# An antibody Fv against a helix and loop of ZapA

The site on ZapA, a cell division protein from Gammaproteobacteria, posed a problem of mixed chemistry. Acidic and basic side chains lay close together, around a stretch of small residues and a few hydrophobic ones, so a binder had to accommodate both charges and an uneven surface. All structures and binding effects described here were inferred by computation, and none was observed in an experiment.

Target sequence: MSKPPANAVVVRILDREYQVACPPEERDALSSAARQLDERMRAIRASGHVIGLERIAVMAALNLSHELLVAGKSGNAAPAQDLHPLISRLDKTLAQLDAE

Starting Fv: VH: EVQLVQSGAEVKKPGESLKISCKGSGYTFKYHGIGWVRQMPGKGLEWMGIINPYNGGARYSPSFQGQVTISADKSITTAYLQWSSLKASDTAMYYCARYGDTDIPGLDHWGQGTLVTVSS VL: DIVMTQTPLSSPVTLGQPASISCRSSQSLDDEFFDGLLYWLQQRPGQPPRLLIYEASKRFSGVPDRFSGSGAGTDFTLKISRVEAEDVGVYYCMQNLYGRATFGGGTKVEIK

Predicted starting complex, target first:
Amino acid sequence: MSKPPANAVVVRILDREYQVACPPEERDALSSAARQLDERMRAIRASGHVIGLERIAVMAALNLSHELLVAGKSGNAAPAQDLHPLISRLDKTLAQLDAE
Amino acid sequence: EVQLVQSGAEVKKPGESLKISCKGSGYTFKYHGIGWVRQMPGKGLEWMGIINPYNGGARYSPSFQGQVTISADKSITTAYLQWSSLKASDTAMYYCARYGDTDIPGLDHWGQGTLVTVSS
Amino acid sequence: DIVMTQTPLSSPVTLGQPASISCRSSQSLDDEFFDGLLYWLQQRPGQPPRLLIYEASKRFSGVPDRFSGSGAGTDFTLKISRVEAEDVGVYYCMQNLYGRATFGGGTKVEIK
């Protein structure tokens, strides 16, 4: 079984190939994400501070997790529902029930 | 083939500035740190610091922090070591060396060295 | 800082005989993924250093098999099985486990 499955793509990260399950319509997006991850990991390696493939990968993941958290704090997280409209509708309903 | 070619020997006076270079070839320059190592006459090797050519970040040994500036211009695949005001004690051989791949993360290729002589 | 201590300071050797160089680190150089992030460098007279051994025992490209490295943790050894005239020079151990390289003081190998 030397051929990759139809629902997989091969990506290169730090000169290693990985076969990743992927629907055909998502292949371009996954390949682009892999190239971006590869660039991040190569930047981390270039620092000389992080030694070894696994540590480089963990650092890349931590950096991405931090970026995601920062994006959430800047308002990209789904807000708690604005309760004013809901409270308003409850008050009106209760007022209507009392008038009868 | 990985090569690091350094600029030529320098003879300077105390108080003068100096910028020496290290040009890398045979690999993707921005993906590999370049370290600088000092060897004083008749002495061993001392790590001075490193430049990350990808983002321009530099880190220094405490002994060299504030004494030199390490930088790179990735568009011409060149790293630099720079003094604003040389001292006689800066007389030494200076090597650049490349940080290798993930399997060999240490200094795997070395430049030929640049002799700096500062006469007082 | 991880201090690297080499012995002997000088190793005069008869041509064709073995040489052995010891390096001790102040902290373990083992980690989860490597069995000793220890490097050996050779500096021939008038030449830059060159990498001989990485990860304690692995020979770098182009290094003759008469060079062998061993050890783990804090104790490492470089051996030259049969010293040749071209092996004259100073040998350094090196580590960079935490992103800051430190070197041993060097061992001069010379023909007596």

The prefixes H: and L: mark the antibody's heavy and light chains, and unprefixed residues belong to ZapA. Numbering is sequential along each chain. Each design was compared with its parent sequence, the best one up to that point.

## CDR-H1 and the neighbouring loops

The first design was H:Lys30Thr/H:Asn55Ala/H:Gly56Ser. H:Lys30 only grazed Glu39 and Ala46, and the two CDR-H2 residues had no lasting contact with ZapA. Predicted binding was severely impaired, and the model could not place the Fv reliably. Lost contacts did not explain this. An Asn-Gly pair often supports a tight turn, so CDR-H2 may have changed shape, although no mutation was isolated.

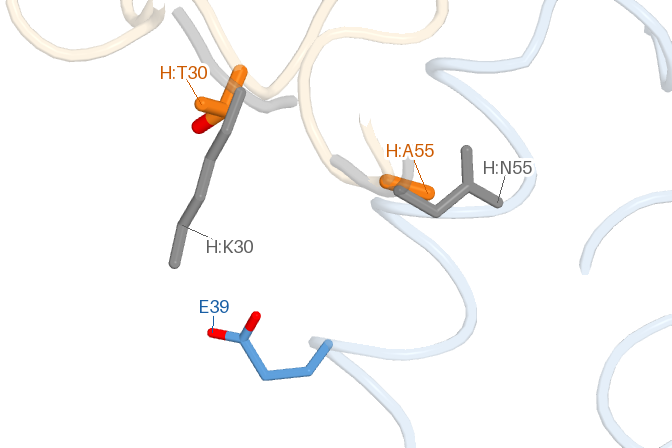
H:Lys30Thr and H:Asn55Ala are shown with Glu39, with old side chains in gray, new ones in orange and target residues in blue. Throughout, dashed lines are the polar contacts of just the one model drawn; the text counts only contacts that most of the models share.

H:Lys30Thr alone shortened the CDR-H1 lysine beside Glu39 and Ala46. The mutation left predicted affinity about the same and was not kept. Threonine still brushed Ala46, while H:Tyr31 gained a backbone hydrogen bond with Arg45 and L:Leu37 settled against Ile51. The previous loss therefore probably involved the CDR-H2 changes.

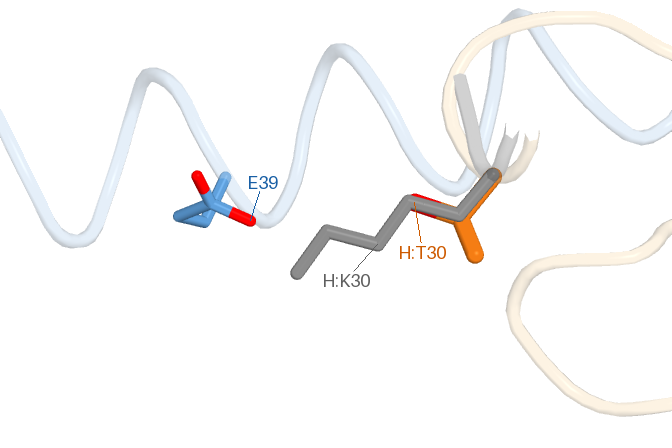
H:Lys30Thr is shown with Glu39.

H:Tyr31Asn/H:Gly33Leu/L:Tyr98Lys altered both chains. H:Tyr31 had hydrogen-bonded to Glu39 and rested against it and Arg42, H:Gly33 had shared a main-chain hydrogen bond with Ala46, and L:Tyr98 had just reached His49. Against the parent sequence, this design was predicted to bind far worse. No dependable complex emerged. Either CDR-H1 change could have disrupted the fit along the target helix, but the three effects could not be separated.

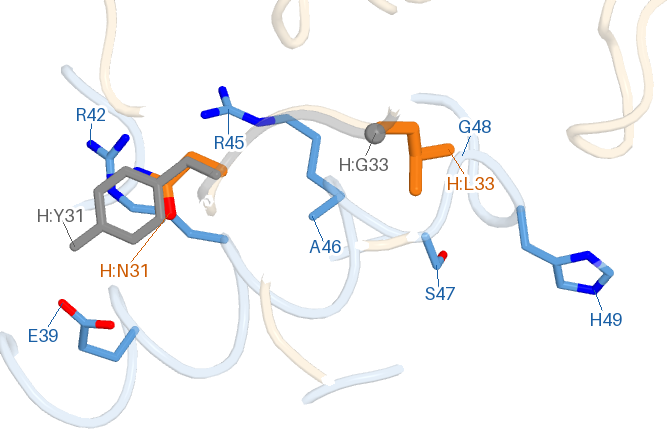
H:Tyr31Asn and H:Gly33Leu are laid onto the parent pose, with Glu39, Arg42 and Arg45 through His49.

L:Tyr98His changed only the CDR-L3 tyrosine that skimmed His49. The computed verdict was improved binding, and this design became the parent sequence. Histidine made no persistent contact, although L:Leu37 now lay against Ile51. That same packing had appeared with H:Lys30Thr without benefit, so the contacts left the gain largely unexplained.

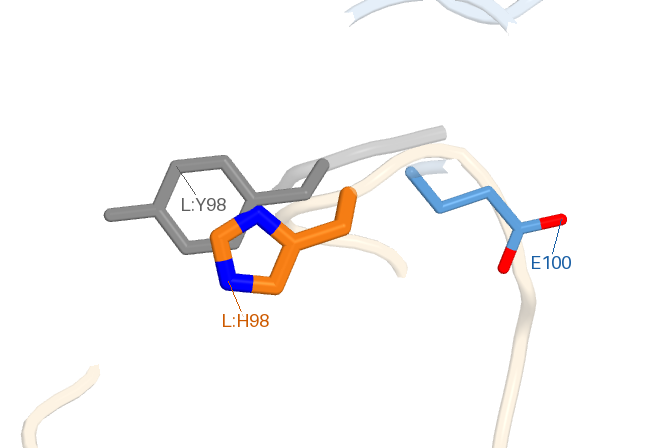
L:Tyr98His is shown with ZapA's Glu100.

H:Gly33Met added a long side chain to the residue whose backbone bonded to that of Ala46. In the model it appeared to impair binding greatly, leaving no well-defined pose. Two backbones this close probably left little room for a side chain, which would also fit the earlier design carrying leucine here.

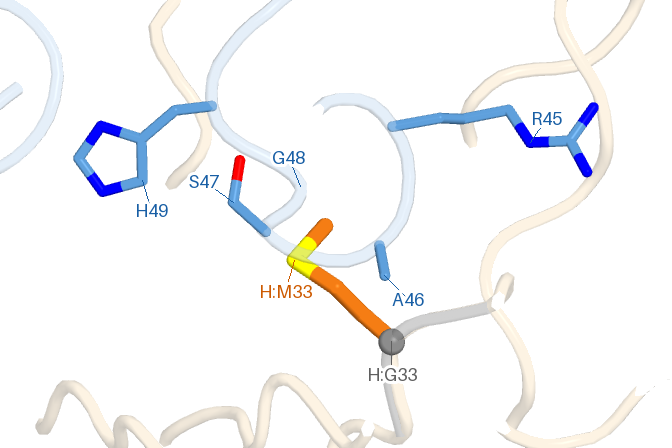
H:Gly33Met is laid onto the parent pose, with Arg45, Ala46, Ser47, Gly48 and His49.

Next door, H:His32Tyr replaced a histidine that hydrogen-bonded to Arg45. Predicted binding improved, and the mutation was carried forward. Tyrosine retained a hydrogen bond and also packed against Arg45. The larger ring plausibly suited an arginine, which offers a flat head and an aliphatic stem as well as hydrogen-bond donors.

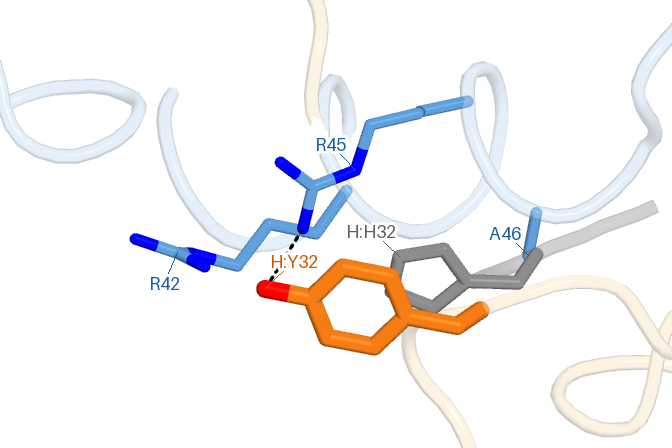
H:His32Tyr is shown with Arg42, Arg45 and Ala46.

## CDR-H3 and its flanks

H:Thr102Phe enlarged a CDR-H3 residue that rested on Leu53. The mutation sharply compromised predicted affinity. Yet phenylalanine kept Leu53 and reached Leu14 and Arg16, and H:Tyr31 gained a backbone hydrogen bond with Arg45. These contacts did not account for the loss, though the ring may have crowded the region where Arg16 paired with H:Asp103.

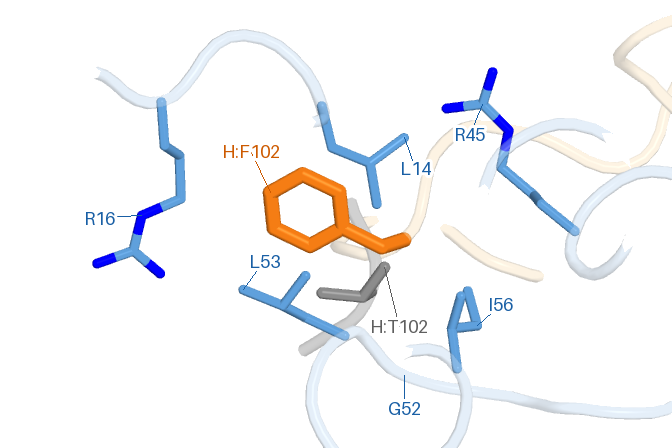
H:Thr102Phe is shown with Leu14, Arg16, Arg45, Gly52, Leu53 and Ile56.

H:Tyr31Arg put a positive charge in place of the ring that contacted Glu39 and Arg42. Relative to the parent sequence, it was expected to bind far worse. The Fv had no convincing placement. Arginine could in principle pair with Glu39, but it would also sit near Arg42, and it probably could not reproduce tyrosine's combination of ring packing and a neutral hydrogen bond.

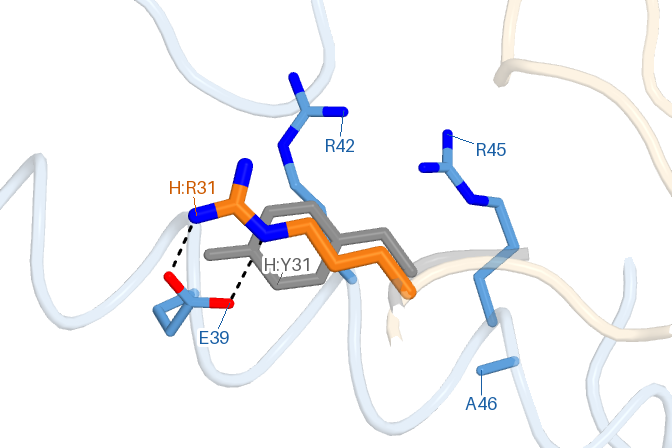
H:Tyr31Arg is shown with Glu39, Arg42, Arg45 and Ala46.

L:Asp30Glu lengthened a CDR-L1 acid that had no regular partner on ZapA. The modelled verdict was essentially unchanged binding, and the parent sequence stayed. Glutamate found no partner either, consistent with a conservative change outside the contact surface.

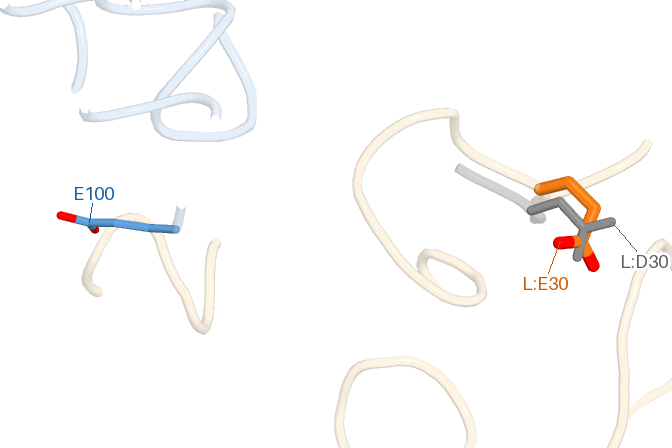
L:Asp30Glu is shown with ZapA's Glu100.

H:Tyr32Phe/H:Asn52Tyr/L:Leu37Gln changed three contacting residues. H:Tyr32 had engaged Arg45, H:Asn52 had bonded to the Ala43 backbone while lying against Ala46 and Ser47, and L:Leu37 had covered Ile51. When modelled, the combination appeared to damage binding badly, and its pose was uncertain. Removing a hydroxyl, forcing a ring against the helix and putting an amide beside isoleucine were all plausible causes.

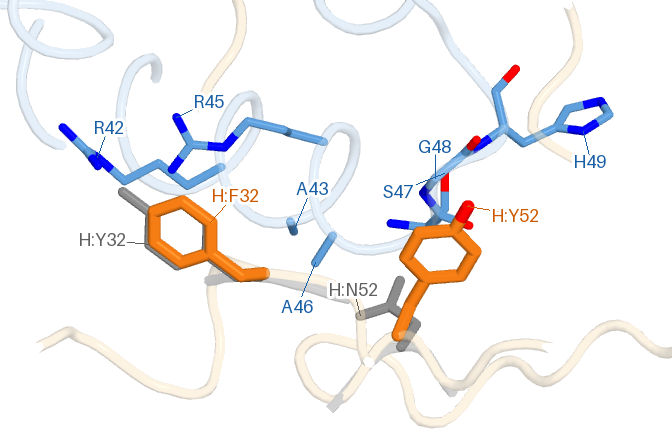
H:Asn52Tyr and H:Tyr32Phe are laid onto the parent pose, with Arg42, Ala43 and Arg45 through His49.

In H:Asn55Asp/H:Tyr99Gln/H:Asp108Leu, only the tyrosine had been in steady contact, lying against Gly48. Computed binding improved, and all three mutations entered the parent sequence. H:Gln99 packed against Arg45 and hydrogen-bonded to its backbone, while H:Arg59 gained a bond to the Gly48 backbone. H:Asp55 and H:Leu108 made no lasting contact. Better pairing with the target's main chain was an attractive explanation, but glutamine was not tested alone.

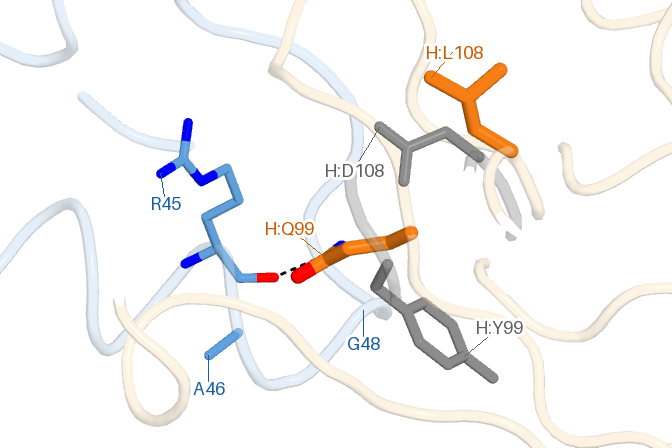
H:Tyr99Gln and H:Asp108Leu are shown with Arg45, Ala46 and Gly48.

## CDR-L3 and the target loop

L:Arg100Lys exchanged one basic residue for another at a position without stable contact. The mutation had little effect on predicted affinity and was not retained. Lysine also stayed unengaged, suggesting that the interface had no particular need for arginine here.

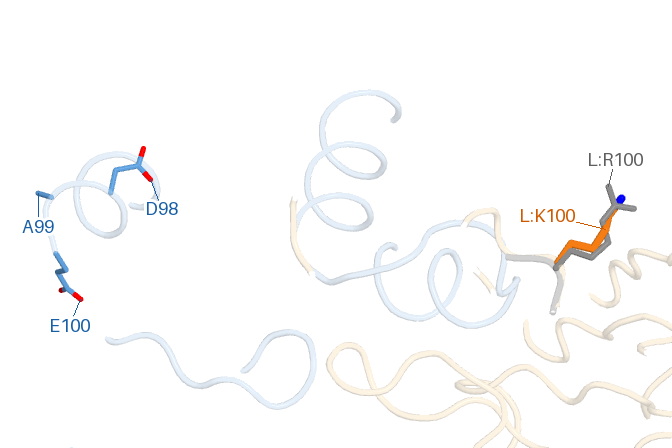
L:Arg100Lys is shown with ZapA's Asp98, Ala99 and Glu100.

L:Gly99Val introduced a branched side chain where glycine had lightly touched Gly48, His49 and Ile51. It was predicted to bind worse than the parent sequence. Valine packed against His49, but H:Arg59 lost its hydrogen bonds to the backbones of Ser47 and Gly48. Added bulk on the light chain apparently disturbed the heavy chain's hold on the same loop.

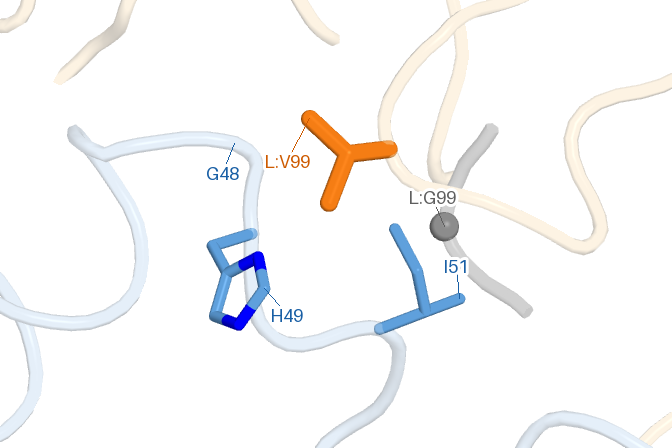
L:Gly99Val is shown with Gly48, His49 and Ile51.

## Around Glu39 and Arg55

H:Tyr54Gly removed a CDR-H2 ring that hydrogen-bonded to Glu39 and lay across it and Ala43. The computed verdict was greatly reduced binding. Glycine held no contact, and L:Leu37 also lost its packing on Ile51. The missing tyrosine interactions were the likeliest cause, perhaps compounded by a more flexible loop.

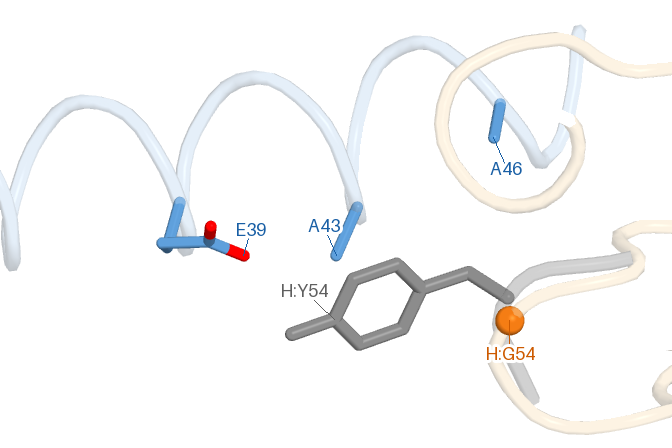
H:Tyr54Gly is shown with Glu39, Ala43 and Ala46.

L:Asp31Gln neutralized the CDR-L1 acid that formed a salt bridge with Arg55. In the model it appeared to weaken binding. Glutamine hydrogen-bonded to Arg55 and lay against it, but L:Phe33 lost its packing on Arg55, as did L:Phe34 on Ile51. The charge pair seemed to matter both directly and by holding the neighbouring rings in place.

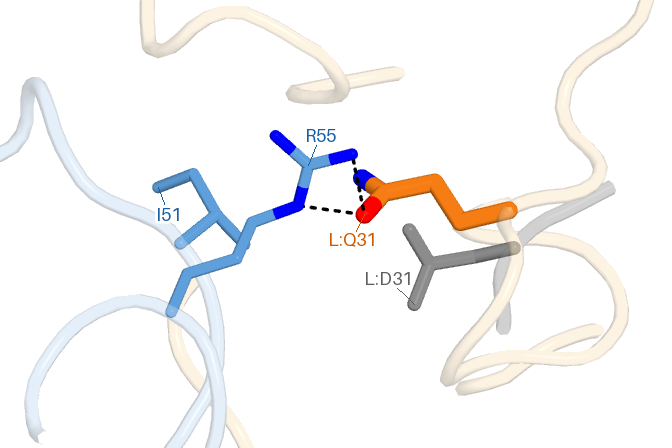
L:Asp31Gln is shown with Ile51 and Arg55, with the parent Fv laid onto the new pose.

H:Lys30Trp replaced a lysine that, in this parent sequence, formed a salt bridge with Glu39. Predicted binding was impaired. Tryptophan only brushed Glu39 and Ala46, and H:Tyr54 lost its hydrogen bond to Glu39. Threonine had been tolerated before the salt bridge was present, so the cost could have come from the lost charge pair, the bulk of the indole, or both.

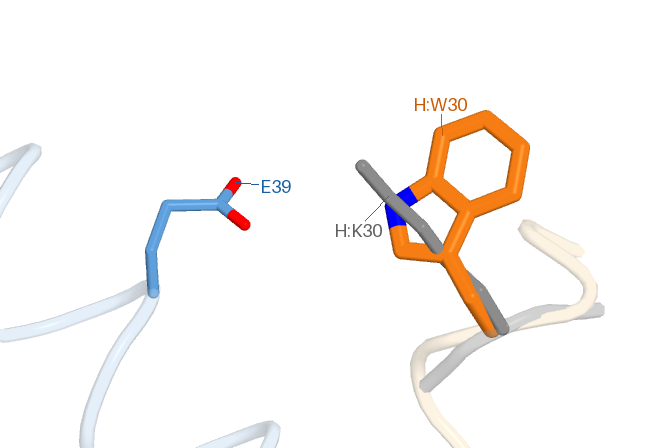
H:Lys30Trp is shown with Glu39.

## The whole interface

The best design carried H:His32Tyr/H:Asn55Asp/H:Tyr99Gln/H:Asp108Leu/L:Tyr98His. It was predicted to bind far better than the starting Fv, and its interface was modelled with confidence.

Final Fv: VH: EVQLVQSGAEVKKPGESLKISCKGSGYTFKYYGIGWVRQMPGKGLEWMGIINPYDGGARYSPSFQGQVTISADKSITTAYLQWSSLKASDTAMYYCARQGDTDIPGLLHWGQGTLVTVSS VL: DIVMTQTPLSSPVTLGQPASISCRSSQSLDDEFFDGLLYWLQQRPGQPPRLLIYEASKRFSGVPDRFSGSGAGTDFTLKISRVEAEDVGVYYCMQNLHGRATFGGGTKVEIK

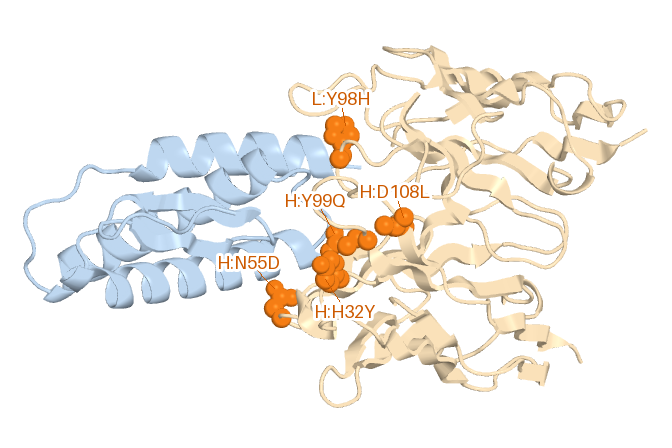
The final complex is shown with ZapA in pale blue, the Fv in pale orange and the side chains that differ from the start as orange spheres.

Along the helix from Glu39 to Ser47, the predictions favored side chains that could both pack and hydrogen-bond: H:Tyr31 and H:Tyr54 at Glu39, supported by the charge of H:Lys30, and H:Tyr32 at Arg45. They also favored a close approach to the target's main chain, with glycine at H:33 and polar partners in H:Asn52, H:Arg59 and H:Gln99, although none of those three was tested alone.

On the light chain, they favored an acid at L:31 opposite Arg55, glycine at L:99 and, for unclear reasons, histidine over tyrosine at L:98. The best model covered Ile51 with the nonpolar H:Pro105, L:Phe34 and L:Leu37, set the compact H:Thr102 against Leu53, and paired H:Asp101 and H:Asp103 with Arg45 and Arg16.

The predictions disfavored bulky replacements at H:30, H:33, H:102 and L:99, loss of the tyrosines at Glu39, and removal of the charge facing Arg55. They also suggested caution with the CDR-H2 turn around H:Gly56. Extra contact alone was a poor guide, since larger side chains could touch more of ZapA and still lower predicted affinity.